# Nanobody design against a Poaceae squalene cyclase C-terminal domain-containing protein

The target was a squalene cyclase C-terminal domain-containing protein from Poaceae.

Target sequence: MTARIRKSVLNPSETFLNIVVDHPSVECTSSALQTLAMFRELYPGYRDEEIEKCIKGGSKFIENKQRKDGAWFGSWGVCFTNGTLFAVKGLVSAGRTYENSSSIRKACSFLLSKQLSTGGWGETYPSSANAVYAGTGRPHAVNTAWAMLSLIYAGQVERDPEPLYRAAKELINMQLESGEFPQQEHVGSFNCSFYFNYGNYRNLFPIWALGEFRSRLLAEKKRNNGHD

Starting nanobody (numbered sequentially, not by an antibody scheme): QVQLQESGGGLEQAGDSLRLSCAASGLKFRYYNVGWFRQAPGKEREFVAYIGTPDDTTYYTNSVKGRFTISRDNAKNTVYLQMNSLKPEDTAVYYCARLRVYYYYLHAEYYAYWGQGTQVTVSS

All structures and binding changes described here were predicted by computation, and none was confirmed by measurement.

## Step 1: L106E

L106E, when placed in the starting nanobody, shifted predicted binding very unfavorably. Leu106 in CDR3 had packed against the target's Arg223. Although glutamate could in principle pair with that arginine, the variant could not be placed reliably on the target, so the starting design remained the parent sequence.

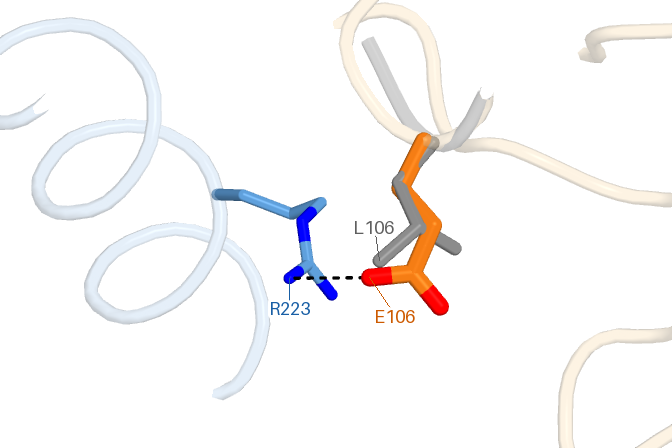
L106E near the target's Arg223, with the old side chain in gray, the new one in orange and target residues in blue. Each close-up shows one of several predicted models, with close polar atoms joined by dashes; only those that persist from model to model count as bonds in the text.

## Step 2: R100M

As a result of R100M, much of the predicted affinity was lost. Arg100 in CDR3 had only grazed the target's Glu41, and the methionine variant gave no dependable model of the complex. The positive charge may have mattered near that acid, but so slight a contact did not explain the drop.

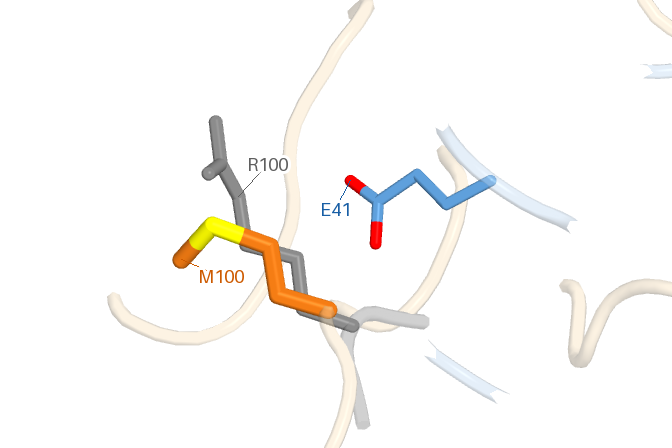
R100M near the target's Glu41.

## Step 3: L106R

Adding L106R was expected to make binding much weaker. The leucine that had rested on the target's Arg223 was again replaced, and again the binding mode was uncertain. Since both charges fared badly, repulsion alone was an unlikely cause, and the position probably needed leucine's nonpolar shape.

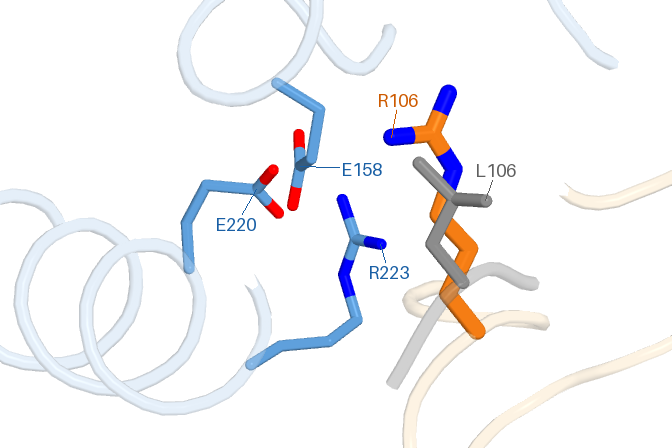
L106R with the target's Glu158, Glu220 and Arg223.

## Step 4: Y102F

With Y102F, predicted binding went up sharply. Like the tyrosine, Phe102 in CDR3 packed against the target's Gln34, Met38, Lys89 and Ser93 and hydrogen-bonded through its backbone to Arg216. The tyrosine hydroxyl had no hydrogen-bond partner on the target, so removing it may have avoided the cost of burying a polar group. Y102F was carried into the parent sequence.

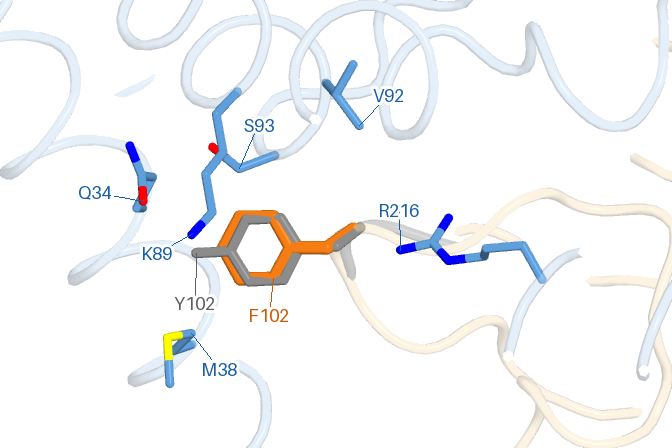
Y102F among the target's Gln34, Met38, Lys89, Val92, Ser93 and Arg216.

## Step 5: N33Q

The N33Q variant was predicted to perform on par with the parent sequence. Asn33 in CDR1 had only brushed the target's Gly95, and the longer glutamine did the same. Neither amide appeared to contribute much, and asparagine was retained.

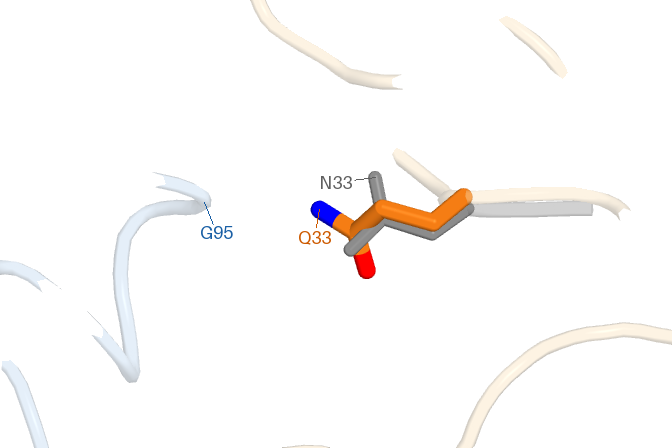
N33Q near the target's Gly95.

## Step 6: F102R

F102R moved modelled binding strongly in the unfavorable direction. The binder's Arg102 hydrogen-bonded to the target's Gln34 and packed on Val92 and Ser93, but it brought a positive charge close to Lys89. The phenylalanine's packing on Met38 and backbone bond to Arg216 disappeared, as did the contact of the binder's Tyr103 with Arg216. The site seemed to prefer a nonpolar ring, and Phe102 stayed.

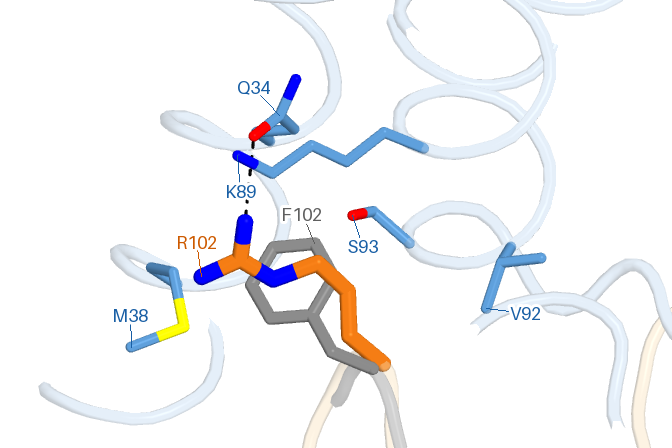
F102R among the target's Gln34, Met38, Lys89, Val92 and Ser93.

## Step 7: Y31D

Y31D led to a large loss of predicted affinity. Tyr31 in CDR1 had packed against the target's Arg40, Asp48 and Glu52, with a backbone hydrogen bond to Arg40. Aspartate traded these for a salt bridge to Arg40 and sat close to the like-charged Glu52.

Elsewhere, the binder's Lys28 and Arg30 gained salt bridges to the target's Glu49. The binder's Tyr59 switched its hydrogen bond from the target's Thr97 to the Glu99 backbone, and its Tyr110 left Arg216. The new charge pairs apparently could not offset the lost ring and the repulsion.

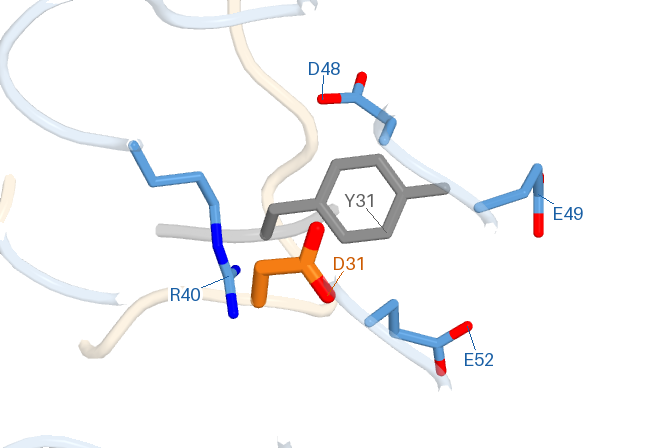
Y31D with the target's Arg40, Asp48, Glu49 and Glu52.

## Step 8: P54V

Adding P54V was expected to make binding tighter. Pro54 in CDR2 had only skimmed the target's Ala94, Gly95, Arg96 and Asn100, whereas valine packed against Gly95 and Arg96. Its compact, branched side chain probably fitted this loop better, although the binder's Tyr110 lost contact with the target's Arg216. P54V joined Y102F in the parent sequence.

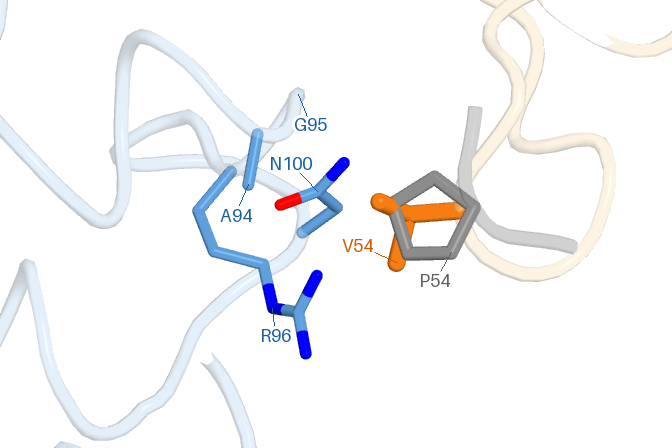
P54V with the target's Ala94, Gly95, Arg96 and Asn100.

## Step 9: V54Q

With V54Q, computed binding went down steeply. Glutamine hydrogen-bonded to and packed on the target's Arg96 but gave up valine's contact with Gly95, while the binder's Tyr110 returned to Arg216. A close nonpolar fit against the loop seemed to be worth more than a hydrogen bond from a longer, flexible side chain. Val54 was kept.

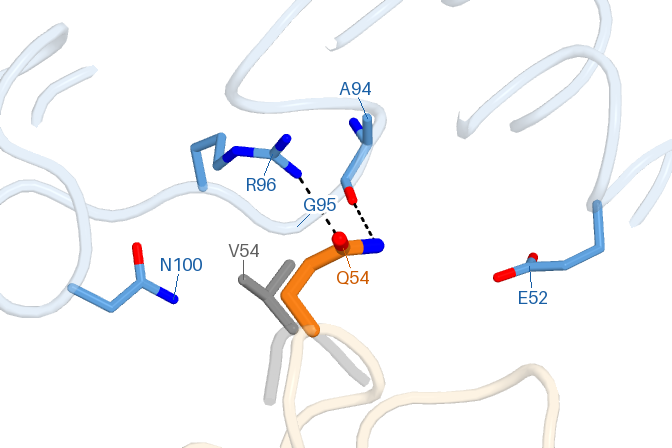
V54Q with the target's Glu52, Ala94, Gly95, Arg96 and Asn100.

## Step 10: L27H

The L27H variant was predicted to perform worse than the parent sequence. Histidine in CDR1 packed against the target's Pro44, which leucine had hardly reached. However, the binder's Arg98 lost its packing and salt bridge with the target's Glu41, which may have outweighed the local gain.

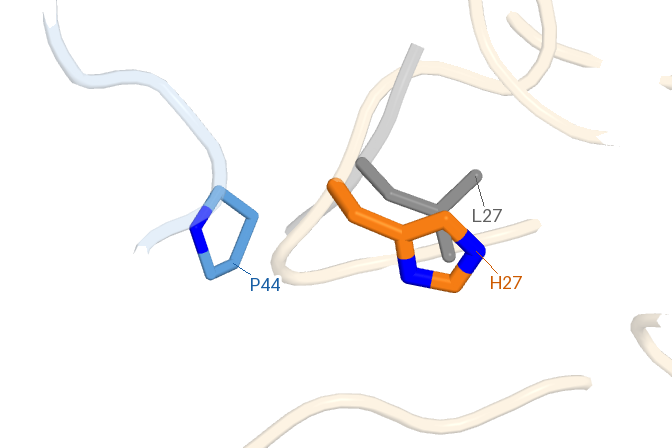
L27H near the target's Pro44.

## Step 11: R98Q

R98Q shifted predicted binding unfavorably. Arg98 in CDR3 had packed against the target's Glu41 and formed a salt bridge with it, while the shorter, neutral glutamine made only marginal contact. The binder's Tyr110 regained the target's Arg216 without rescuing the variant. Together with step 10, this suggested that the salt bridge was worth preserving.

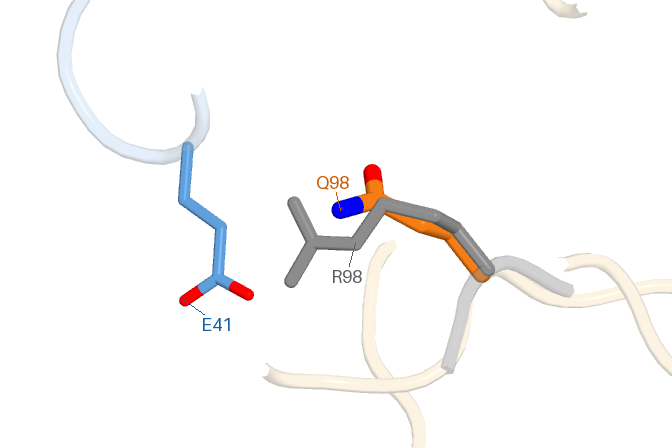
R98Q near the target's Glu41.

## Step 12: T57H

As a result of T57H, predicted affinity was neither gained nor lost to any clear degree. Thr57 in CDR2 had packed on the target's Asn100, and histidine also reached the target's Glu99. The position appeared to have room for a ring without benefiting from it, and threonine stayed.

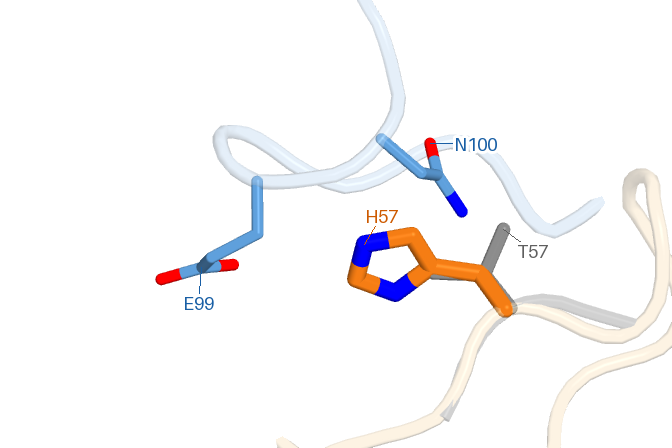
T57H with the target's Glu99 and Asn100.

## Step 13: G26A

Adding G26A was expected to make binding little different. Glycine and alanine at this CDR1 position both lay at the very edge of contact with the target's Pro44, so the extra methyl group probably had little to engage. The parent sequence was unchanged.

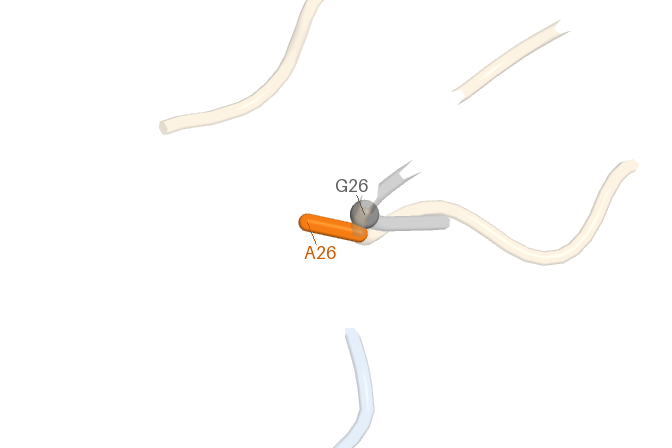
G26A, with no target residue close enough to be drawn.

## Step 14: Y105V

With Y105V, predicted binding fell a long way. In the parent sequence, Tyr105 in CDR3 made only glancing contact with the target's Glu99, yet the valine variant yielded no trustworthy bound structure. That contact did not account for the result, though the ring may have supported the shape of CDR3.

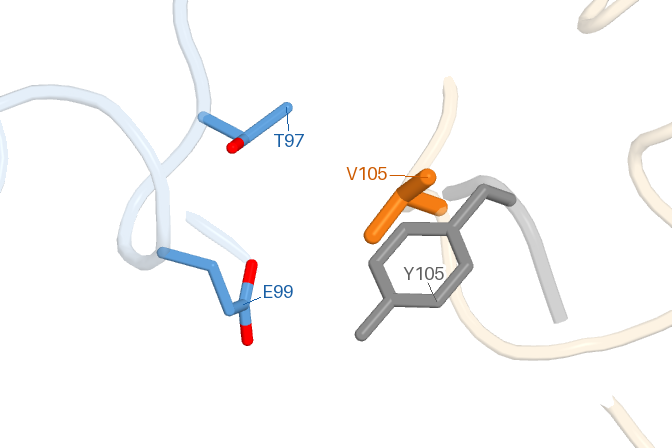
Y105V near the target's Thr97 and Glu99.

## Step 15: L99I

The L99I variant was predicted to perform far worse than the parent sequence. Both side chains at this CDR3 position scarcely met the target's Glu41. The binder even gained contacts: Leu106 with the target's Glu158, Tyr110 with Arg216, and Tyr113 with the Glu41 backbone. These did not explain the loss, but isoleucine branches closer to the backbone and may have strained the loop.

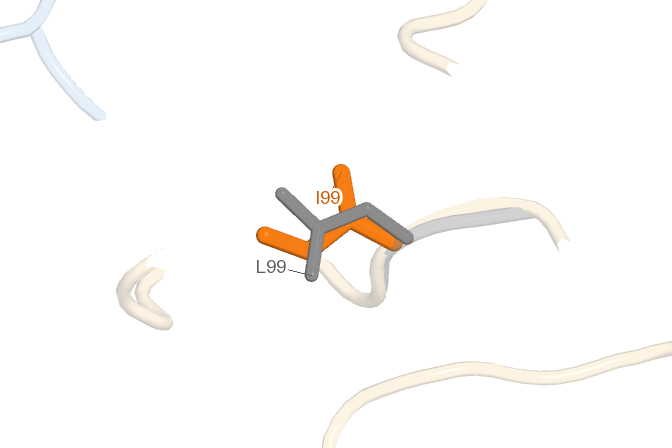
L99I, with no target residue close enough to be drawn.

## Step 16: Y104R

Y104R moved modelled binding in the unfavorable direction. Tyr104 in CDR3 had hydrogen-bonded to the target's Glu99 and packed on Gly155 and Glu158. Arginine kept that packing and formed salt bridges with both glutamates, but came close to the target's Arg159. Repulsion there, or loss of the rigid ring, may have outweighed the charge pairing, and tyrosine was retained.

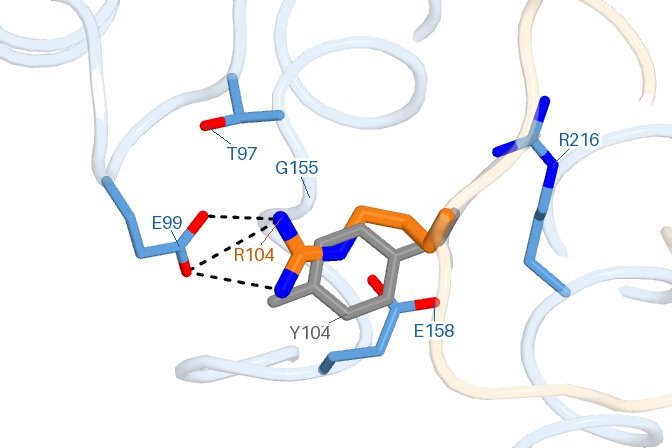
Y104R with the target's Thr97, Glu99, Gly155, Glu158 and Arg216.

## Final design: P54V/Y102F

The best design overall was P54V/Y102F. It was predicted to bind far better than the starting nanobody, and its interface was modelled with confidence.

Final sequence: QVQLQESGGGLEQAGDSLRLSCAASGLKFRYYNVGWFRQAPGKEREFVAYIGTVDDTTYYTNSVKGRFTISRDNAKNTVYLQMNSLKPEDTAVYYCARLRVFYYYLHAEYYAYWGQGTQVTVSS

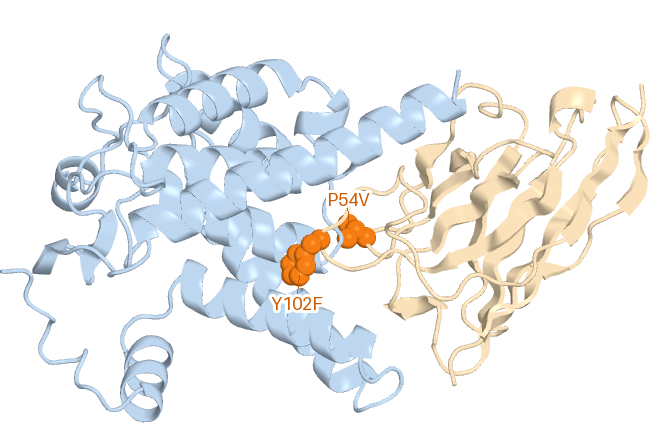
The final complex, with the target in pale blue, the binder in pale orange and the P54V/Y102F side chains as orange spheres.

## What the predictions favored against this target

The predictions favored an interface carried mainly by CDR3. They preferred a nonpolar aromatic ring at binder position 102 against the target's Met38 and Lys89, and a positive side chain at 98 to pair with Glu41. They also favored tyrosine at 104 by the target's Glu99 and Glu158, and leucine at 106 against Arg223. Outside CDR3, they favored a compact nonpolar residue at 54 against the target's Gly95 and Arg96, and tyrosine at 31 across Arg40, Asp48 and Glu52.

The binder's Leu99, Arg100 and Tyr105 were best left alone despite their slight contacts, as was Leu27. Positions 26, 33 and 57 tolerated the mutations tried without benefit. The main thing to avoid was trading a well-packed ring or nonpolar side chain for a charged or polar one, especially beside a like charge. Such swaps weakened predicted binding even when they added a salt bridge or hydrogen bond.